# Nanobody design review: a bacterial flavodoxin-like domain-containing protein

The target was a bacterial flavodoxin-like domain-containing protein.

Target sequence: MAKQILIVYFTWSGNTCKIANLIHKEIGGTIFEIQPEVPYPNSYNATVEQAKKEIQAGYKPPLKTKIDHIESYDIIFVGSPNWWSTIAPPVATFLSEYDLSGKTIVPFCTHGGGGKGRMIRDIVKLCPKSTILEEFVIYGSGAGDAQANVSQWLLKIGITQLKR

Starting nanobody, numbered sequentially along the chain: QVQLQESGGGLVQPGGSLRLSCAASGDVFSLYSVGWYRQSPGKQRELVATISNSGGTFHVYSVKGRFTISRENAKNAWYLQMNSLKPEDTGVYYCHALDFDGSYSWGQGTQVTVSS

Predicted structure:
């Protein structure tokens, strides 16, 4: 039976959405945008400050939409921008809100220069009963070679042929 | 800090079996998941299998049904049982660990050669 793939992501500027779509183009599956019930401000500075306060407090904002039948997926790609050296708070809500025991979690991160930060540390903390594969990390939306980088990563972690 | 040491590599005929072992020393209570990667000639290092602290496993499709990862927490060791070996399984096999602070550790590698 083919593995069922879910691709979830939070995006503010569109970079993480682009990477999620490149993953989906290569391996298929169900793609789903994590949206907080109350959107972040349009202002960069206001969003930066709100994210800082939320992350420092461990705040997990309520999500606007719910994924039906999370239990039916075997492999869950989880995408986030690097916010204050970690995952964005709506991604923390997603990882906390669903029972991901026994699932394979595949992180991907977009960043403006800080790399992955503490992203993996925080994901392992939120997913103690999951299996976590090696993450993908890319600056911005990866310019002209993003698809090639995604393909190479998927091959490295053994995902490229799962749907066959 | 965790140190990893592989053993069990070698030369084997197609269809044969090998068992790789990895022993961990140092801060072994920090480990979240452990596993194996391999590097075939001319290719990047690729995942083979991983096993989480809770016992969940992932095997890449090309080895599923032939390779089995297992973990012995009391000994801080994990194993890769490799059955029905093929020439394309030839490569350097690295044990690998992910700790709770998100850092990866690697062994030095052990050669597996499957000669046709």
């Amino acid at each position: 039976m083919a593995k069922q793939i879910l691709i979830v992501y939070f995006t503010w500027s569109g970079n993480t959405c682009k990477i999620a779509n490149l993953i989906h183009k290569e391996i298929g599956g169900t793609i789903f945008e994590i949206q907080p019930e109350v959107p972040y401000p349009n202002s960069y500075n206001a969003t930066v400050e709100q994210a800082k306060k939320e992350i420092q407090a461990g705040y997990k904002p309520p999500l606007k939409t719910k994924i039906d039948h999370i239990e039916s997926y075997d492999i869950i790609f989880v995408g986030s921008p690097n916010w204050w050296s970690t995952i964005a708070p709506p991604v923390a809500t997603f990882l906390s809100e669903y029972d991901l025991s026994g699932k394979t979690i595949v992180p991907f991160c977009t960043h403006g220069g800080g790399g992955k930060g503490r992203m993996i540390r925080d994901i392992v903390k939120l997913c103690p009963k999951s299996t976590i594969l090696e993450e993908f990390v890319i600056y911005g939306s990866g310019a002209g070679d993003a698809q090639a980088n995604v393909s190479q990563w998927l091959l490295k972690i053994g995902i490229t042929q799962l749907k066959r | 800090q965790v140190q990893l040491q592989e053993s069990g590599g070698g030369l084997v005929q197609p269809g044969g079996s090998l068992r790789l072992s990895c022993a961990a020393s140092g801060d072994v209570f920090s480990l979240y998941s452990v596993g194996w990667y391999r590097q075939s000639p001319g290719k990047q290092r690729e995942l083979v299998a991983t096993i989480s602290n809770s016992g969940g496993t992932f095997h890449v499709y090309s080895v599923k049904g032939r390779f089995t990862i297992s973990r012995e927490n009391a000994k801080n060791a994990w194993y890769l049982q490799m059955n029905s070996l093929k020439p394309e399984d030839t490569g350097v096999y690295y044990c690998h660990a992910l700790d709770f602070d998100g850092s990866y550790s690697w062994g030095q590698g052990t050669q597996v050669t499957v000669s046709s």

Every structure here was modeled, and every statement about binding is a prediction drawn from those models rather than a measurement.

## 1. Y32H + D99L

This mutant scored above the starting design and became the baseline. In CDR1, Tyr32 had rested against the target's Val124, Pro128 and Ile132 and hydrogen-bonded to the backbone of Cys127 and Ser130. His32 kept all but the Ser130 bond. In CDR3, Asp99 had made no lasting contact, while Leu99 grazed the target's Val124.

The binder's Ser33 also gained a hydrogen bond to the target's Ile132 backbone, and binder Thr50 settled against target Thr131 and Leu133. Removing a charge near a hydrophobic patch may have helped, but neither swap was tested alone.

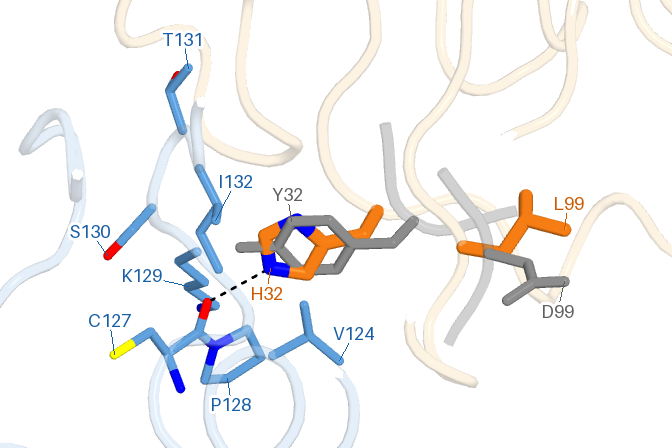
Y32H + D99L, with old side chains in gray, new ones in orange and target residues, including Val124, Pro128 and Ile132, in blue. Throughout, dashed lines are the polar contacts of just the one model drawn; the text follows the consensus of the predictions, so the two can differ.

## 2. Y104G

Y104G was expected to reduce affinity sharply and was dropped. Tyr104 in CDR3 had hydrogen-bonded to the target's Glu135, and with glycine there the model could not place the binder reliably. Glycine removed the side chain and allowed more backbone freedom, either of which could have unsettled the loop.

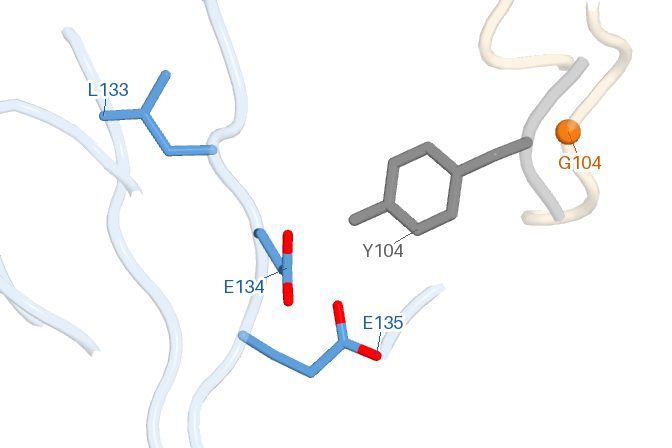
Y104G beside the target's Leu133, Glu134 and Glu135.

## 3. I51L + L98K

The pair scored far below the baseline, which stayed in place. Leu98 in CDR3 had lain against the target's Val124 and Ile132. Lys98 kept Ile132 and formed a salt bridge with Glu135, but lost Val124. In CDR2, Leu51 gave up the faint contact Ile51 had with the target's Thr131.

The binder's Ser33 and Thr50 lost their recent contacts too, although its Gln44 gained a bond to the target's Gln152 backbone. The salt bridge apparently could not offset these losses.

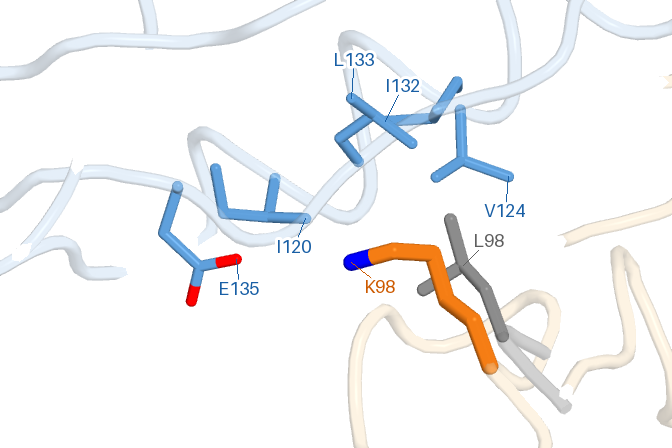
L98K among the target's Val124, Ile132 and Glu135.

## 4. Y104R

Arginine at position 104 was expected to enhance affinity, and this mutant became the baseline. Where Tyr104 had offered the target's Glu135 a hydrogen bond, Arg104 formed a salt bridge and also bonded to the target's Leu133 backbone. A long, positive side chain probably suited this acidic stretch of loop. The single swap came out ahead even though the binder's Thr50, Ser52 and Gly56 lost contacts with the target's Thr131.

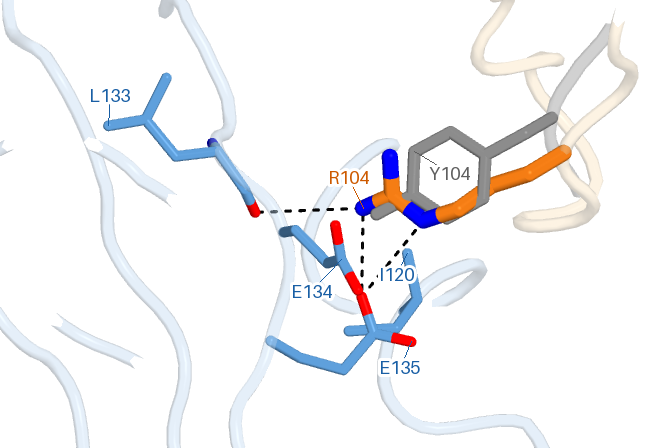
Y104R next to the target's Leu133, Glu134 and Glu135.

## 5. L98F + G102D

These swaps scored far below the baseline and were not kept. Leu98 had covered the target's Val124 and Ile132, and Gly102 had skimmed its helix at Ile120 and Arg121. The mutant had no dependable binding position, so there were no new contacts to read. Both swaps enlarged CDR3 residues close to that helix, making crowding a plausible cause.

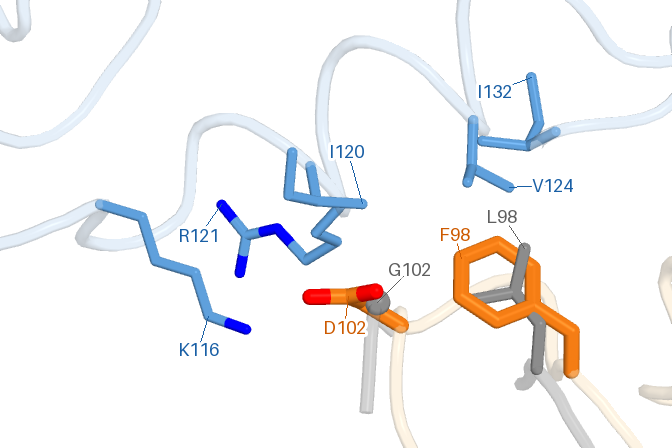
L98F + G102D near the target's Ile120, Arg121, Val124 and Ile132.

## 6. T50G + F58L

A large drop in affinity was predicted for this CDR2 pair, leaving the baseline unchanged. Phe58 had sat against the target's Thr104, Leu133 and Ile159. Leu58 kept Leu133 but traded the others for Thr131 and Leu162, while Gly50 lost the light contacts of Thr50 with target Thr131 and Leu133. Both smaller residues may have covered this surface less well.

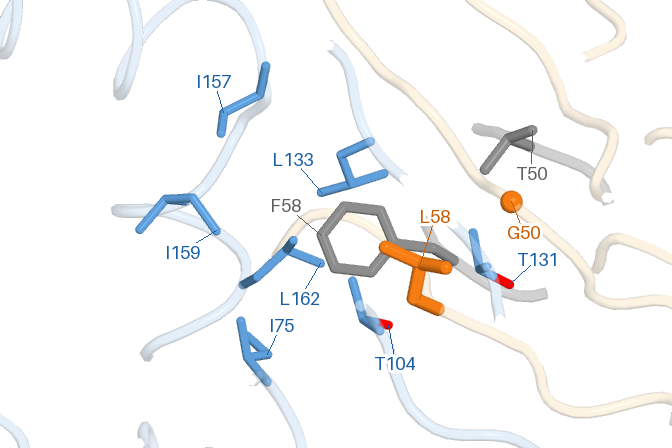
T50G + F58L with the target's Thr104, Thr131, Leu133, Ile159 and Leu162.

## 7. F58S + R104H

This mutant scored far below the baseline and was set aside. Ser58 held none of the phenylalanine's contacts. His104 touched the target's Glu134 and hydrogen-bonded to Glu135, but lacked the arginine's salt bridge and its bond to the Leu133 backbone, as might be expected of a shorter, mostly neutral residue.

The binder's Ser54 and Val60 also came away from the target's Lys129 and Gly158, respectively. With hydrophobic and charged contacts lost together, neither swap could be singled out.

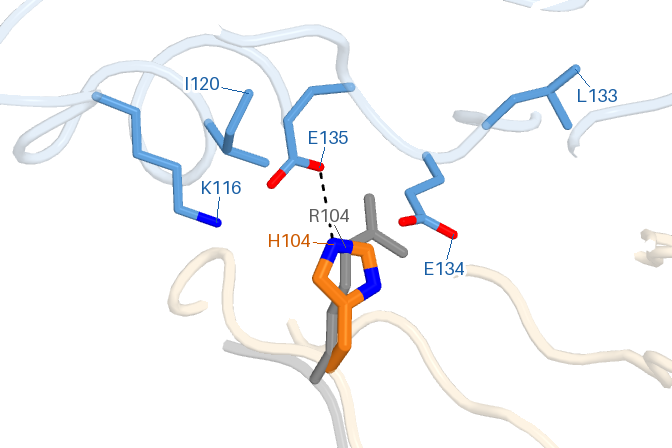
R104H facing the target's Leu133, Glu134 and Glu135.

## 8. N53F + S54D

The swaps were expected to reduce affinity, and the baseline was retained. In CDR2, Asn53 had brushed the target's Pro128, whereas Phe53 found no lasting partner. Asp54 leaned on the target's Lys129 as serine had, without forming a salt bridge. The binder's Thr50 and Ser52 regained contacts with the target's Thr131, so the contacts did not clearly explain the decline.

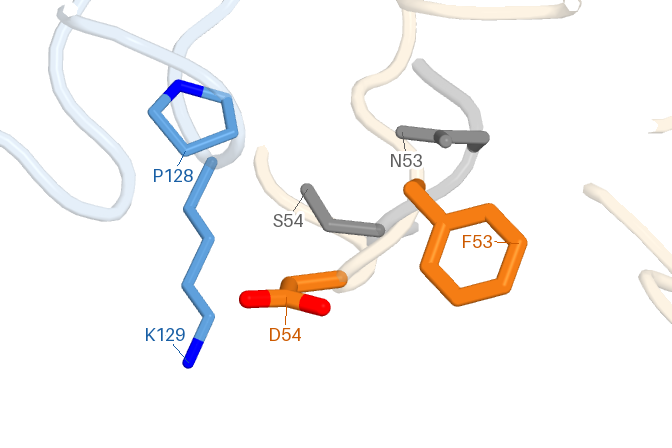
N53F + S54D beside the target's Pro128 and Lys129.

## 9. F58Y + D101E

Though chemically conservative, these swaps scored far below the baseline and were discarded. Tyr58 kept the target's Thr104 and Leu133 and hydrogen-bonded to its Gly158 backbone, but lost Ile159. In CDR3, Glu101 only grazed the target's Arg121, like Asp101 before it. The added hydroxyl may have suited the hydrophobic site poorly, although a cost from Glu101 could not be excluded.

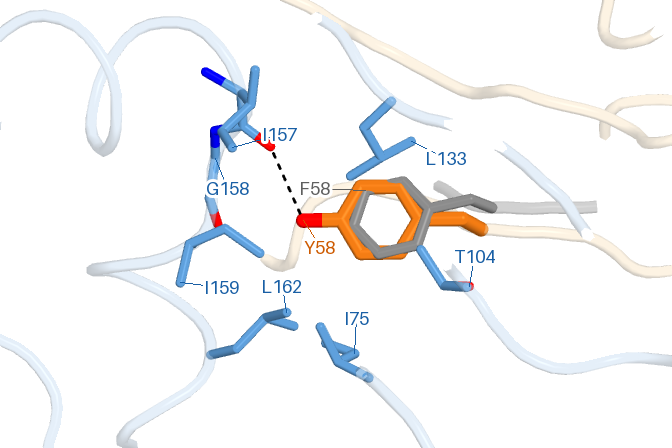
F58Y among the target's Thr104, Leu133, Gly158 and Ile159.

## 10. F58L + L98I

Affinity was expected to fall steeply with this pair, so the baseline stood. Ile98 preserved the leucine's contacts with the target's Val124 and Ile132. Leu58 again lost target Thr104 and Ile159, resting on Leu133 and Leu162.

The binder's Val60 shifted from the target's Gly158 to Gln161, its Ser62 backbone bonded to that glutamine, and its Thr50 met target Thr131. Losing the aromatic ring was the likelier cause, but the different branching of Ile98 could also have mattered.

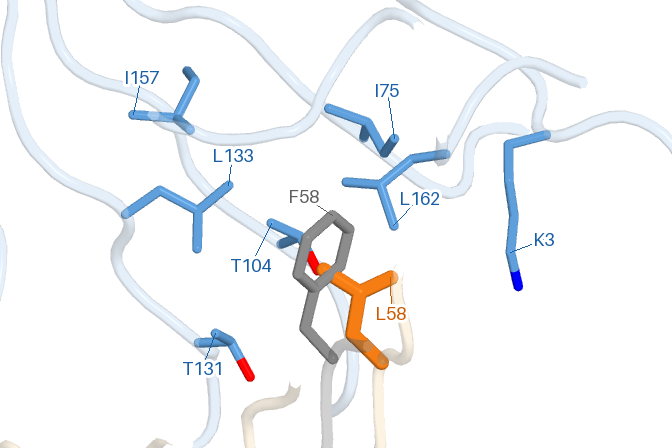
F58L near the target's Thr104, Leu133 and Leu162.

## 11. D101E + G102A

The mutant scored far below the baseline and was not carried forward. Asp101 had lightly touched the target's Arg121, and Gly102 its Ile120 and Arg121. After the swaps, the model found no trustworthy arrangement of the complex. Each residue grew by only one carbon, suggesting that this part of CDR3 had little room or needed a backbone shape favored by glycine.

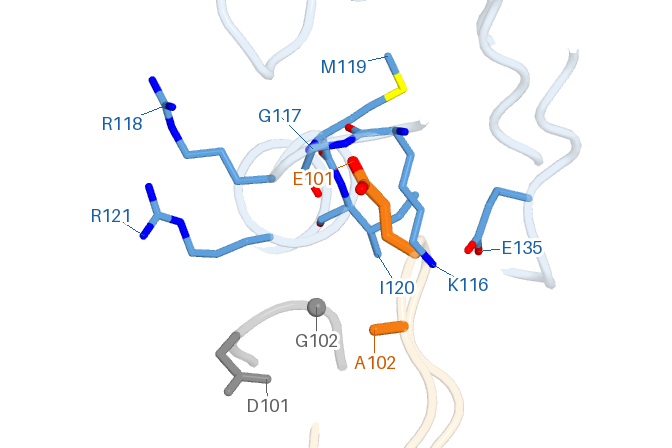
D101E + G102A laid onto the earlier design's pose, near the target's Ile120 and Arg121.

## 12. F29S + H32Y

This CDR1 pair was expected to enhance affinity and became the baseline. His32 had by then been touching the target's Val124 and Ile132 and bonding to the backbone of Pro128 and Ser130. The restored Tyr32 lay against Val124, Pro128 and Ile132 and bonded to the backbone of Cys127 and Ser130.

Neither Phe29 nor Ser29 made a lasting target contact. The larger ring at position 32 offered the more visible explanation, though Ser29 could have helped indirectly.

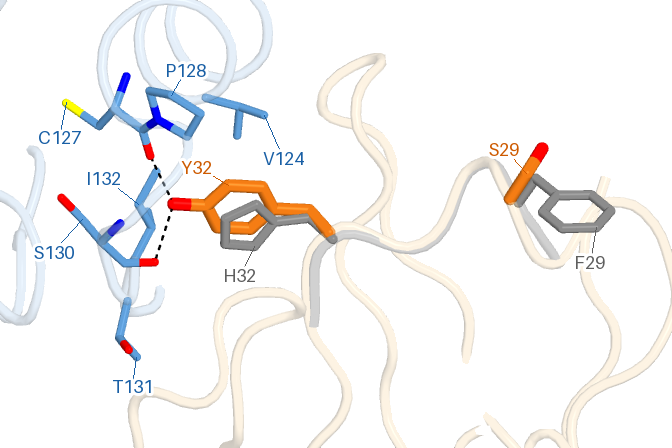
F29S + H32Y with the target's Val124, Cys127, Pro128, Ser130 and Ile132.

## 13. G102W

G102W scored far below the baseline and was rejected. Glycine had just reached the target's Ile120 and Arg121, and with tryptophan no reliable pose emerged. This swap isolated position 102 and agreed with the earlier aspartate and alanine mutants. Added bulk or lost backbone freedom could account for all three.

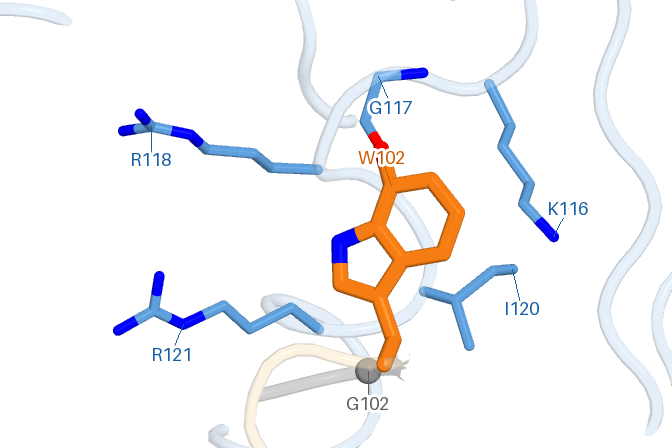
G102W beside the target's Lys116, Ile120 and Arg121.

## 14. S29F + S103R

Lower affinity was predicted for this mutant, and the baseline held. Neither position engaged the target steadily before or after. The binder's Ser54 lost contact with the target's Lys129, while its Arg104 no longer sat near the like-charged target Lys116. These mixed changes left the result largely unexplained, and an indirect effect on either loop was possible.

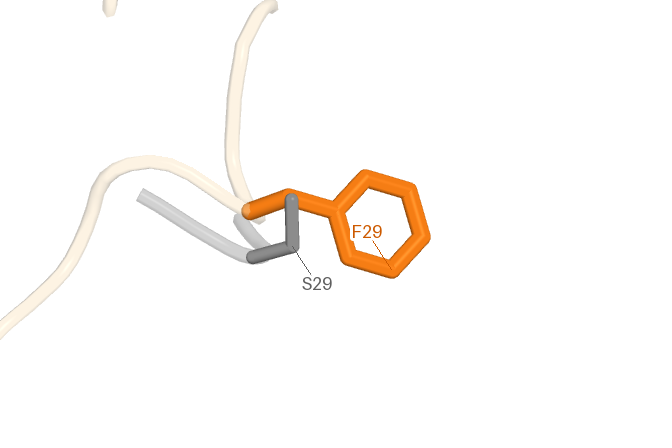
S29F, with no target residue close enough to be drawn.

## 15. F58T + G102S

These swaps scored far below the baseline and were dropped. Phe58 had bridged the target's Thr104, Leu133 and Ile159, and Gly102 had lain lightly against its Ile120 and Arg121. The mutant could not be positioned with confidence. Threonine offered much less hydrophobic surface and serine added a side chain where none had been tolerated, so either might have sufficed.

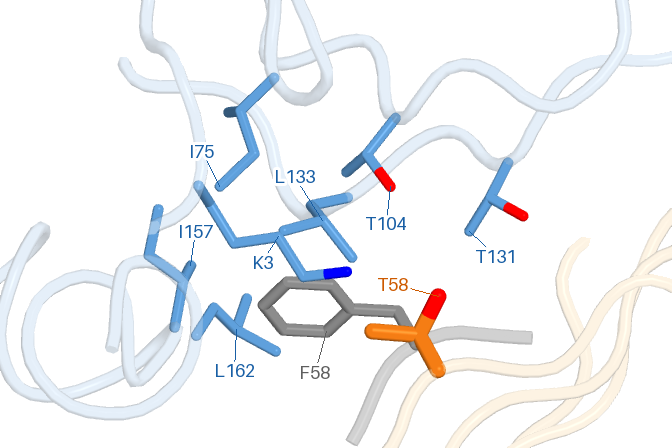
F58T near the target's Thr104, Thr131 and Leu133.

## 16. Y32I + F58D

The pair was expected to reduce affinity greatly, and the baseline remained. The modeled binding position became unreliable. Isoleucine had no side-chain group to replace the bonds from Tyr32 to the target's Cys127 and Ser130 backbone, and Asp58 put a charge where the ring had met target Leu133 and Ile159. Both losses probably contributed.

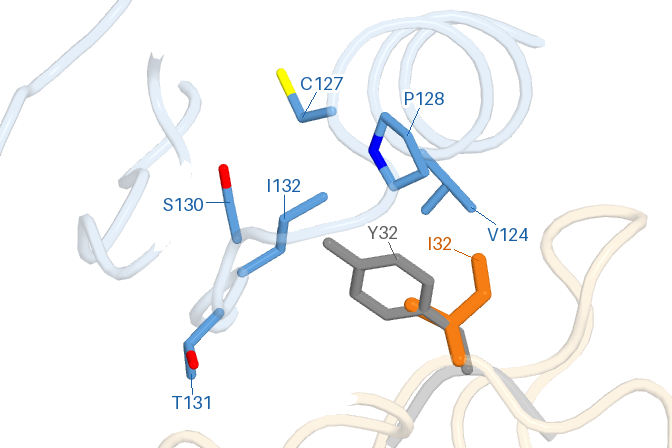
Y32I laid onto the earlier design's pose, with the target's Val124, Cys127, Pro128, Ser130 and Ile132.

## The best design and what the target favored

The best design came from mutant 12 and differed from the start by F29S + D99L + Y104R. It scored far above the starting nanobody, and its interface was predicted with confidence.

Final sequence: QVQLQESGGGLVQPGGSLRLSCAASGDVSSLYSVGWYRQSPGKQRELVATISNSGGTFHVYSVKGRFTISRENAKNAWYLQMNSLKPEDTGVYYCHALLFDGSRSWGQGTQVTVSS

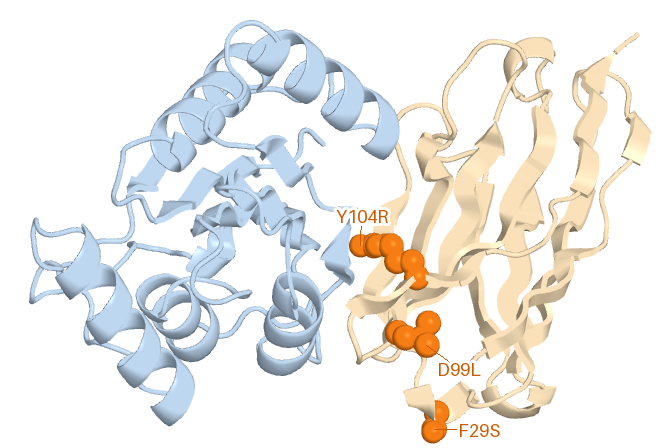
The final complex, with the target in pale blue, the binder in pale orange and side chains that differ from the start as orange spheres.

The predictions favored hydrophobic cover for the target's Val124 and Ile132, supplied by the binder's Tyr32 and Leu98, with Phe100 also meeting Val124. Position 32 appeared to suit a ring that could hydrogen-bond to the nearby target backbone. Histidine served, but the best design used tyrosine. Phe58 covered a second patch at target Thr104, Leu133 and Ile159. Every mutant replacing Phe58 or Leu98 scored far lower, though always with another swap present.

The clearest gain was Arg104, whose positive side chain paired with the target's Glu135 despite lying near its Lys116. Ser29 and Leu99 were kept without separate evidence for either.

The framework contacts were never tested by swaps. The binder's Tyr37 bonded to the target's Glu134, and its Gln44, Glu46, Leu47 and Val60 lined the target stretch from Gln152 to Gly158.

The predictions argued against removing the side chain at binder position 104, adding one at 102, or putting smaller or more polar residues at 58. They favored keeping Gly102 and Phe58, hydrophobic contact at 98, a hydrogen-bonding ring at 32 and arginine at 104.